# A nanobody against a bacterial TusA family sulfurtransferase

This site on a bacterial TusA family sulfurtransferase poses a mixed chemical problem. A loop bearing tryptophan, cysteine and proline lies beside helices that expose both nonpolar and charged side chains, so a binder has to cover greasy surface while accommodating acids and a lysine nearby. All structures and outcomes here come from computational prediction, and real binding may differ.

Target sequence: MTGKTAFDREVDCYGLWCPMPIVKASEEMTRMEAGSVLKIISTDSAAEEDFRAWSRKTGNAFLECTRDGELLEIYIRKGA

Starting nanobody (VHH): QVKLQQSGGGLVQPGGSLRLSCAASESIDNFYFMGWYRQAPGNQRELVATIRESGSTDYADSVKGRFTISRDNAKNTVYLQMNNLEPGDTAVYYCNLIMPGYGPALNIYWGQGTQVTVSS

Folding the sequences together gives this model.
Amino acid sequence: MTGKTAFDREVDCYGLWCPMPIVKASEEMTRMEAGSVLKIISTDSAAEEDFRAWSRKTGNAFLECTRDGELLEIYIRKGA
Amino acid sequence: QVKLQQSGGGLVQPGGSLRLSCAASESIDNFYFMGWYRQAPGNQRELVATIRESGSTDYADSVKGRFTISRDNAKNTVYLQMNNLEPGDTAVYYCNLIMPGYGPALNIYWGQGTQVTVSS
């Protein structure tokens, strides 16, 4: 294993905060196929909580959140 | 379709206070976020404050400590309490509601806008 989660699409939410990361991720996911993985890059410390809640309500799978300083990399699989 | 009706703006002197209200026409029990944005002439609209379904809140740095967002679920209403107002707070304020749509999509609603003017 390389230590990085594979992804199909990336959305850059650097410097954005609630609710803008969710708004941008939602827009991108409407263009994705079911089963595809979206990577979100965020600097909002609340983004992990927001994306976990959003994933629960939409039936998407929250896969991983990794942190490097203030930078978050969040991976979510689009459900059916 | 949800309609957002705003009220509470006006003219106030520096250091003064105002409370903005935004009432939803239908139940919003399943919302993701509610919030307030503002737009001064010639500027892009900026996010001011947000509140989650959980009740947790976030604010722009420029208003932190002076503005408070809150909600009353029984009235389907969100408020923005604005204290110690400054001329730089002059703008049209818009309330925003973000609800689930189909699948990953969102239904996003905006109020009509409320002018806030801070001047001596």

Numbering is sequential along each chain, with no antibody scheme. Target residues are marked as such, and all others are the nanobody's. Each variant is built on and compared with the current lead, initially the starting design.

## CDR2 and the neighboring loops

R52→K/S56→R/I108→E is predicted to bind much more weakly. In the lead, R52 lies against target C18 and forms a salt bridge with target D50, while S56 and I108 only graze target E49 and V23, respectively. Lysine keeps the charge but may lack arginine's reach and flat bonding edge. The variant has no reliable pose to test that idea.

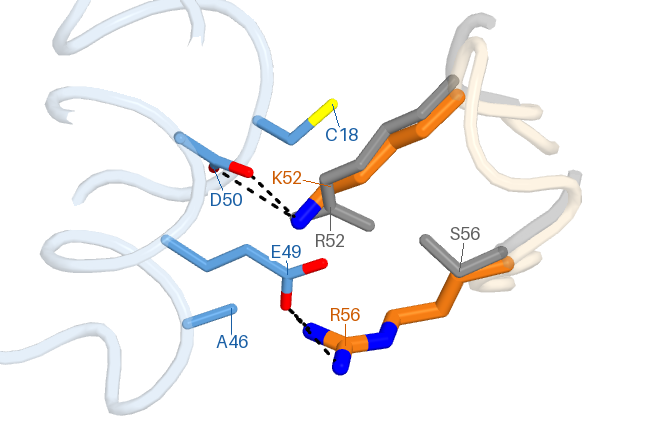
R52→K and S56→R near target C18, E49 and D50, with old side chains gray, new ones orange and target residues blue. Throughout, dashed lines are the polar contacts of just the one model drawn; the text counts only contacts that most of the models share.

For F31→P/R52→Q/S56→Y, the predicted effect is strongly negative. Glutamine removes the charge facing target D50, and proline constrains CDR1 where F31 skims target K57. Either could matter, but the placement of the nanobody is uncertain.

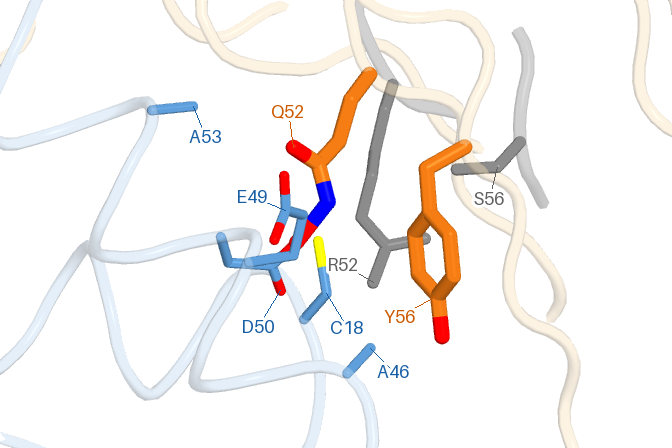
R52→Q and S56→Y with target C18, E49, D50 and A53.

F31→Y/G103→E/L106→K is predicted to bind far more weakly, also without a dependable pose. L106 in CDR3 normally covers target I22, V23 and S26, a largely nonpolar patch that plausibly disfavors lysine. Glutamate adds bulk and charge where G103 brushes target T58.

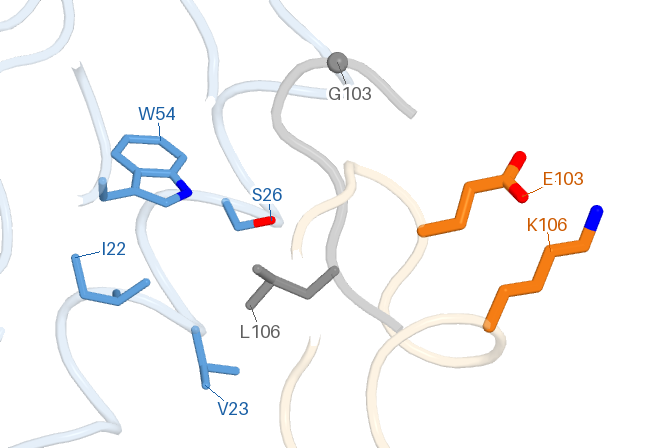
L106→K and G103→E, laid onto the earlier design's pose, with target I22, V23, S26 and W54.

N30→D/Y32→F/I108→F leaves predicted binding about unchanged. D30 turns a glancing contact with target K57 into a salt bridge, F32 sits against target W54 and K57 as tyrosine did, and F108 reaches target V23. The added contacts bring no net benefit, and the lead stays.

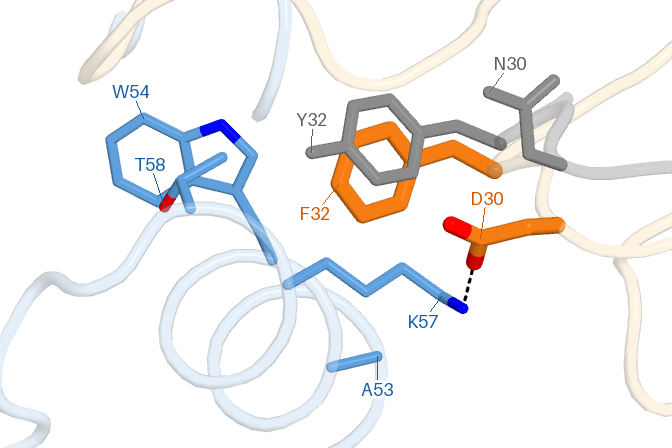
Y32→F and N30→D beside target W54 and K57.

With R52→N/D58→I/G103→R, the predicted effect is strongly negative and no trustworthy pose emerges. Asparagine is short and neutral, so it cannot reproduce the salt bridge to target D50. The changes at D58, beside target W17, and at G103 may contribute too.

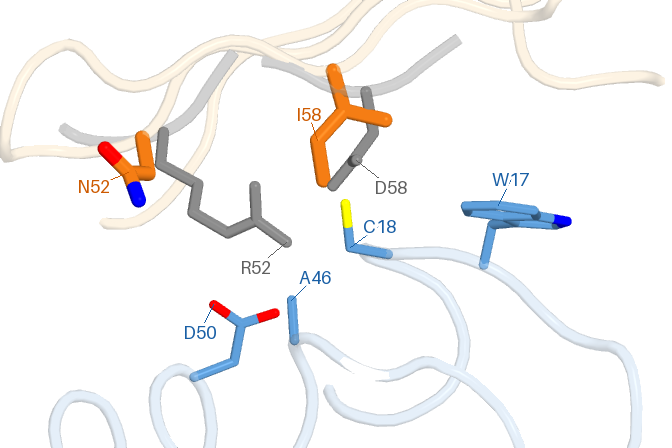
R52→N and D58→I near target W17, C18 and D50.

T50→W/D58→M/I98→F is predicted to bind much more weakly. The original residues touch target C18, W17 and P19, respectively. Enlarging them all together may overcrowd this target loop, though the pose is too uncertain to locate a clash.

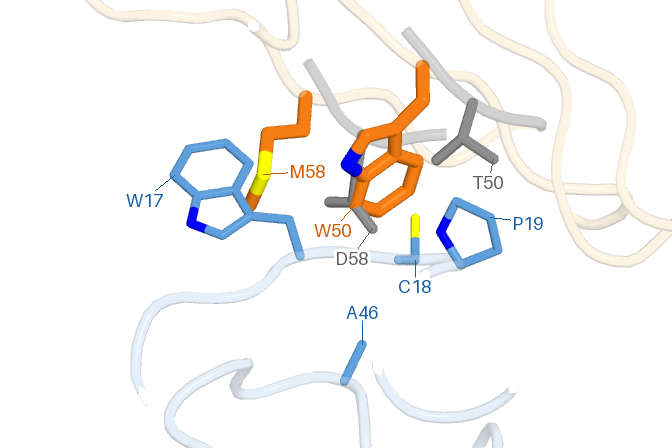
T50→W and D58→M by target W17, C18 and P19.

## The surfaces around target W54 and W17

N30→D/Y32→L/I108→L is predicted to bind more tightly and becomes the current lead. D30 pairs with target K57, L32 retains the contacts with target W54 and K57, and L108 has no stable partner. P100 now meets target K57, while P104 leaves target T30. Since the earlier D30 variant was neutral, the difference points to the leucines, perhaps a better fit at position 32.

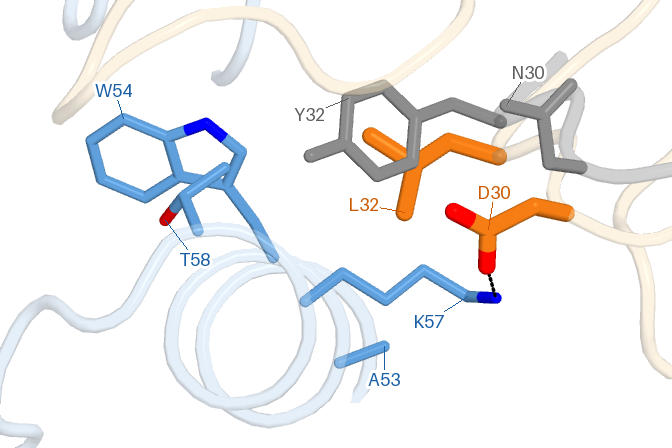
Y32→L and N30→D with target A53, W54 and K57.

The predicted effect of D30→P/F33→T/R52→K is strongly negative, with no reliable pose. It removes the acid facing target K57, alters the partner of target D50 and discards a ring that spans target C18, P19, I22 and D50. Any of these losses could be responsible.

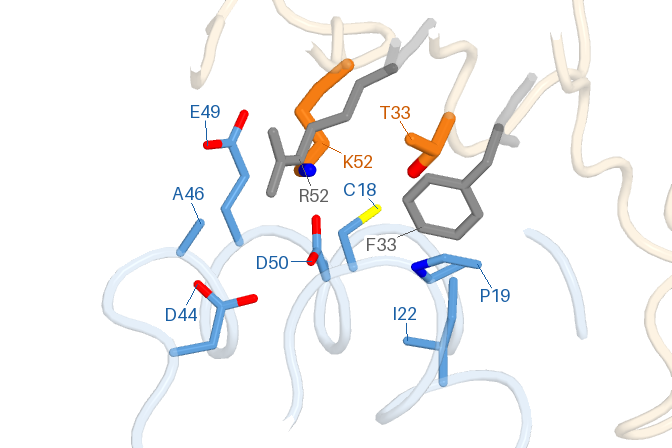
R52→K and F33→T among target C18, P19, I22 and D50.

T50→F/D58→S/P104→G is predicted to bind more tightly, and all three changes carry forward. F50 presents a broader nonpolar face to target C18 and P19, and S58 touches target C18 as well as W17. G104 gives up proline's packing on target M29, W54 and K78, but keeps its backbone hydrogen bond to target S26 and adds one to target W54.

Elsewhere, L32 reaches target A53, and S54 and S56 hydrogen-bond to target E49. The nanobody seems to settle more closely, although no single change can take the credit.

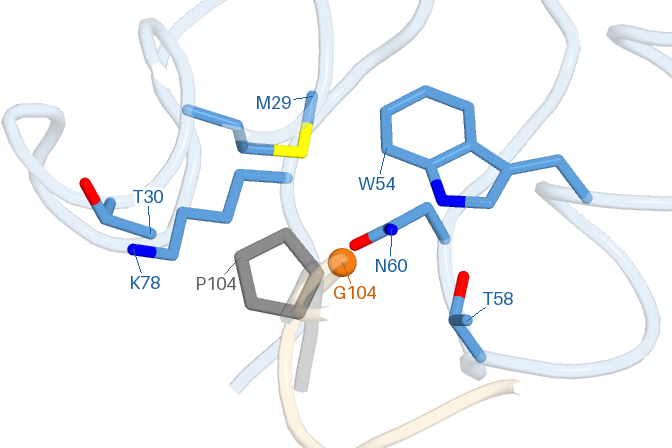
P104→G amid target M29, W54, T58 and K78.

For S54→D/S58→N/Y102→F, the predicted effect is strongly negative. D54 loses the hydrogen bond to target E49, plausibly through repulsion between acids. N58 keeps serine's contacts, and position 102 remains unengaged. The bonds from S56 to target E49 and G104 to target S26 also disappear, as does F50's contact with target C18.

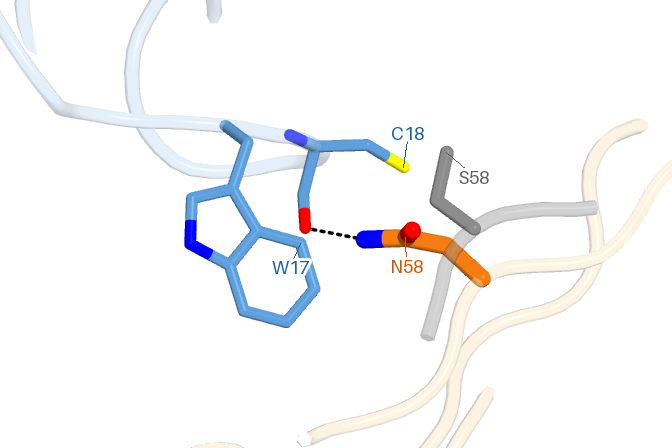
S58→N beside target W17 and C18.

## The rim at target K57 and T58

D30→S/P100→R/G103→Q is predicted to bind far more weakly. S30 loses the salt bridge to target K57, R100 only skims that lysine where proline rested against it, and Q103 finds no lasting partner. L32 also leaves target A53 and W54. Removing an acid and adding a base near a lysine is probably unfavorable.

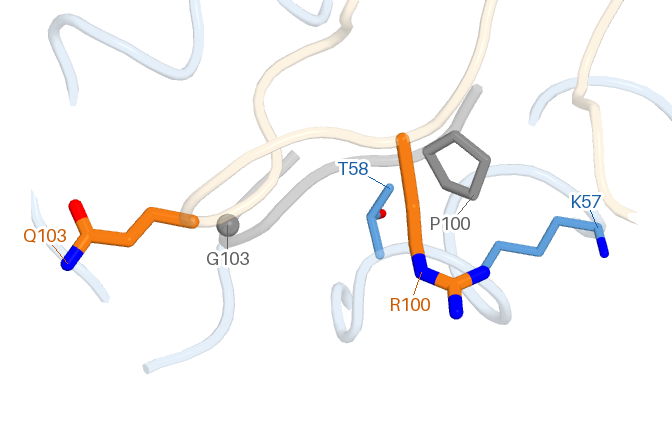
P100→R and G103→Q near target K57 and T58.

L32→I/S58→R/G104→V has a strongly negative predicted effect. I32 no longer reaches target A53. V104 touches target M29, T30 and K78 but loses the backbone bond to target W54. R58 gains a salt bridge with target D44, yet F50, R52 and A60 each lose a contact with the target W17–P19 loop, suggesting that the new contacts come at the cost of overall fit.

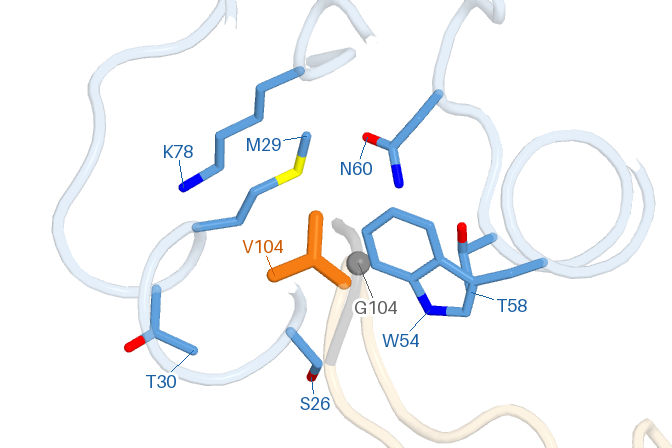
G104→V with target S26, M29, T30, W54 and K78.

L32→F/Y59→R/G103→S is predicted to bind more weakly. F32 trades target A53 for T58, while positions 59 and 103 remain marginal. S54 and S56 both lose their bonds to target E49, perhaps because the ring shifts how the nanobody sits.

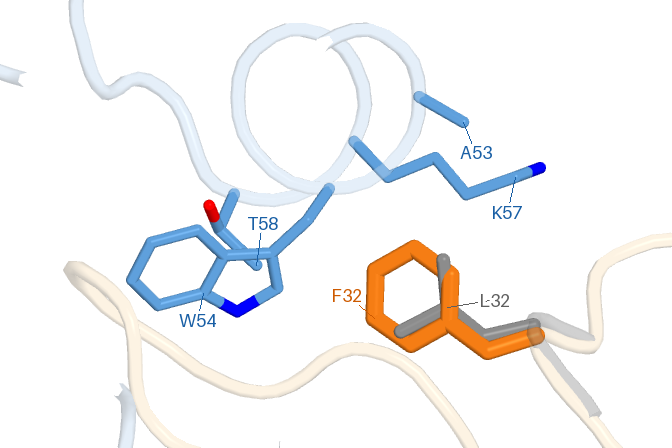
L32→F against target A53, W54, K57 and T58.

With L32→W/E53→Q/S58→E, the predicted effect is strongly negative. W32 reaches target I22 and T58 but leaves target A53, and Q53 reduces a salt bridge with target K57 to a hydrogen bond. E58 keeps serine's contacts. Across CDR2, F50 leaves target C18, R52 packs less on target D50 and S54 releases target E49, so the larger ring may be disturbing its neighbors.

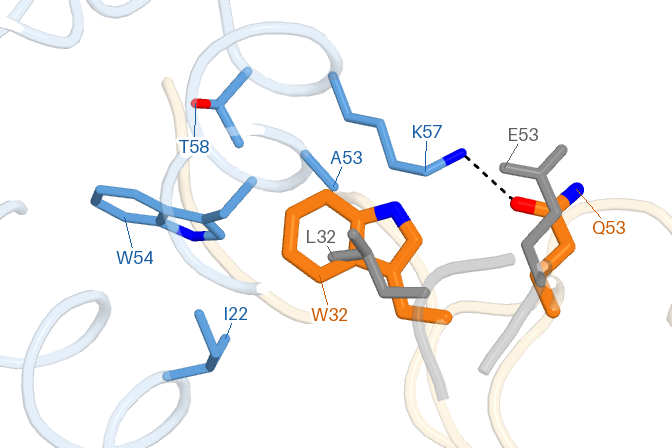
L32→W and E53→Q with target I22, A53, W54 and K57.

## The CDR3 tip and the CDR2 flank

S56→R/G103→A/N107→R is predicted to bind more tightly and becomes the current lead. R56 replaces a hydrogen bond to target E49 with a salt bridge and lies against target A46. A103 forms a backbone-to-backbone hydrogen bond with target T58, which the G104 backbone now also engages. R107 makes no stable contact.

Charge pairing and a better-seated CDR3 are both plausible causes. S56→R also appeared in the first variant, so that loss probably reflects its companion changes or the different background.

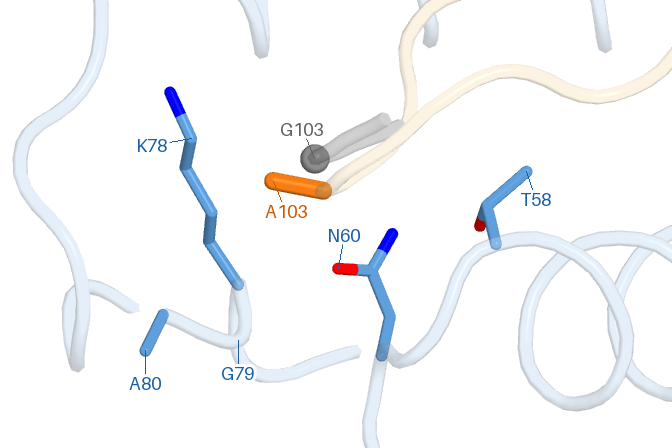
G103→A beside target T58, N60 and K78.

R56→N/S58→Q/L106→I is predicted to bind much more weakly. N56 only grazes target E49, and Q58 stays on target W17. I106 gains a backbone bond to target S26 but loses target I22, suggesting that branching matters here. E53 still touches target K57 without its salt bridge, and framework residues L47 and A60 lose target P19 and W17, respectively.

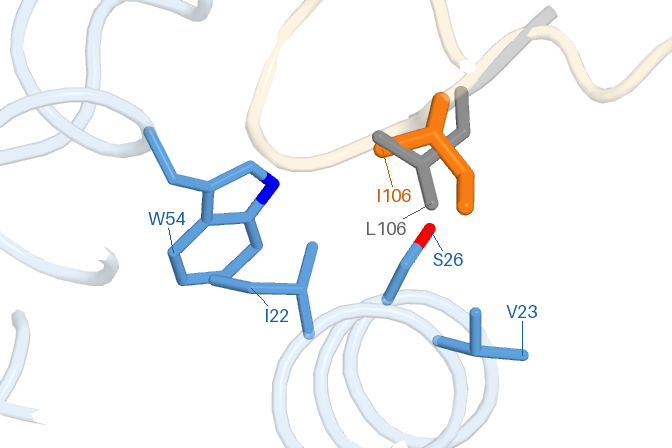
L106→I by target I22, V23 and S26.

The predicted effect of L32→S/Y59→W/I98→P is strongly negative. Serine seems too small to cover target A53, W54 and K57. W59 remains peripheral and P98 still meets target P19, but proline may reshape CDR3: P100 moves from target K57 to T58, and the backbone bonds from A103 to target T58 and G104 to target W54 vanish.

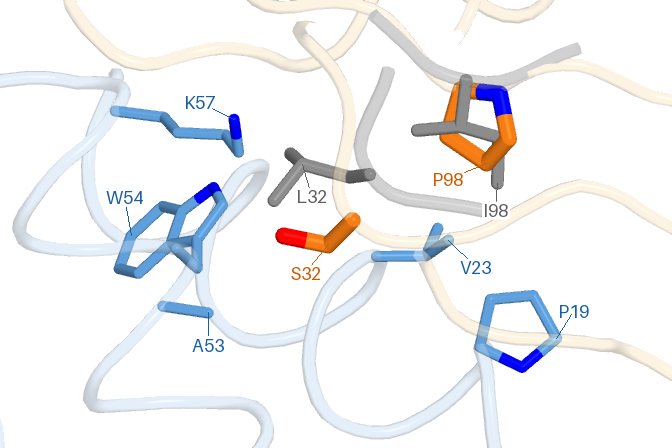
L32→S and I98→P with target P19, A53, W54 and K57.

Y59→I/G104→S/L106→N is predicted to bind far more weakly. I59 hardly touches target W17. S104 and N106 hydrogen-bond to target N60 and W54, respectively, but position 104 loses its backbone bonds to target W54 and T58, and position 106 abandons target I22 and V23. L32 also leaves target A53, and S54 leaves target E49. The new polar contacts apparently cannot make up for these losses.

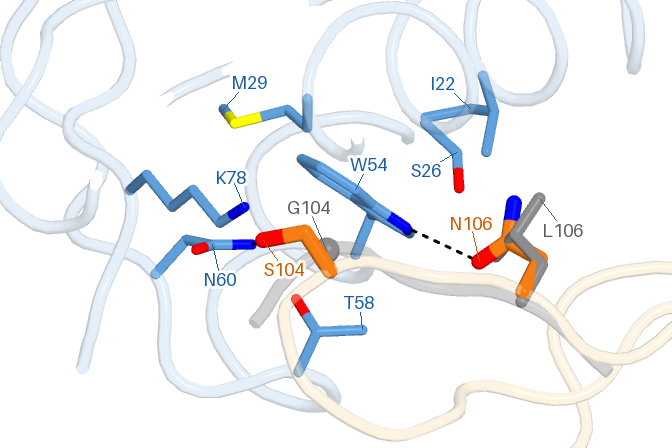
G104→S and L106→N among target I22, S26, W54 and N60.

F50→Y/Y59→R/G104→S has a negative predicted effect. Y50 keeps phenylalanine's contacts, and R59 stays at the edge of target W17. S104 touches target M29 and W54 but again loses the backbone bonds to target W54 and T58, and A103 lets go of target T58. Even a small side chain at 104 may hold the loop away.

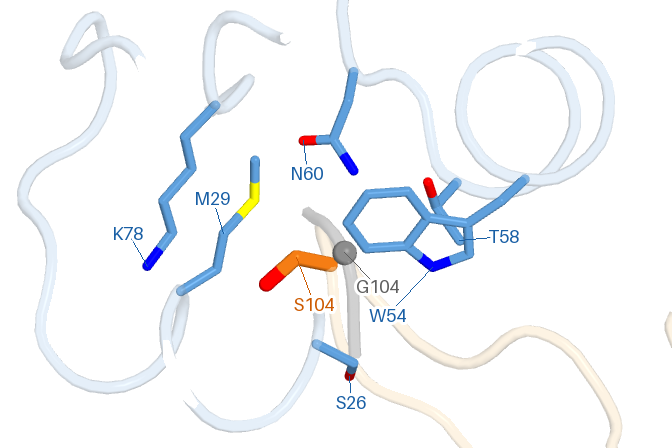
G104→S with target S26, M29, W54 and T58.

## The whole interface

The best design combines N30→D/Y32→L/I108→L, T50→F/D58→S/P104→G and S56→R/G103→A/N107→R. It is predicted to bind much more tightly than the starting nanobody, with a confidently modelled interface.

Final sequence: QVKLQQSGGGLVQPGGSLRLSCAASESIDDFLFMGWYRQAPGNQRELVAFIRESGRTSYADSVKGRFTISRDNAKNTVYLQMNNLEPGDTAVYYCNLIMPGYAGALRLYWGQGTQVTVSS

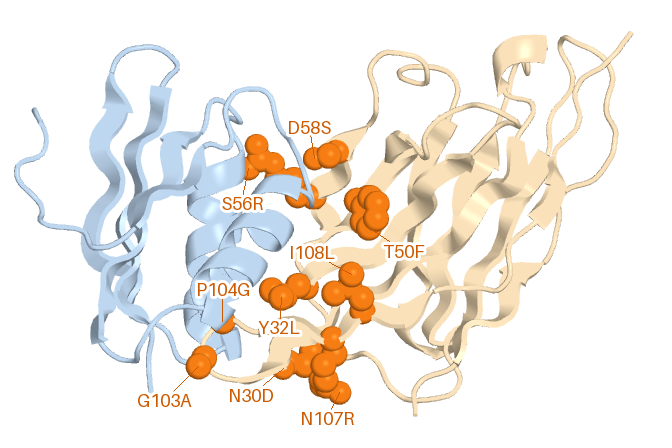
The final complex, with the target pale blue, the nanobody pale orange and side chains that differ from the start as orange spheres.

Because changes came in groups, individual preferences are inferences. The predictions favor nonpolar cover for the target W17–P19 loop from F33, L47, F50, A60 and I98, with a small serine at 58. They favor leucine at 32, against target A53, W54 and K57, and at 106, against target I22, V23 and S26.

Around this core, the predictions favor complementary charge: R52 for target D50, R56 with neutral S54 for target E49, and D30 and E53 for target K57, with P100 alongside. At the CDR3 tip they favor A103 and G104, whose small size appears to let the backbone bond to target S26, W54 and T58.

The predictions argue against replacing R52, putting an acid at 54, placing large or charged residues at 103, adding a side chain at 104, or exchanging the leucines at 32 and 106 for polar or differently shaped residues.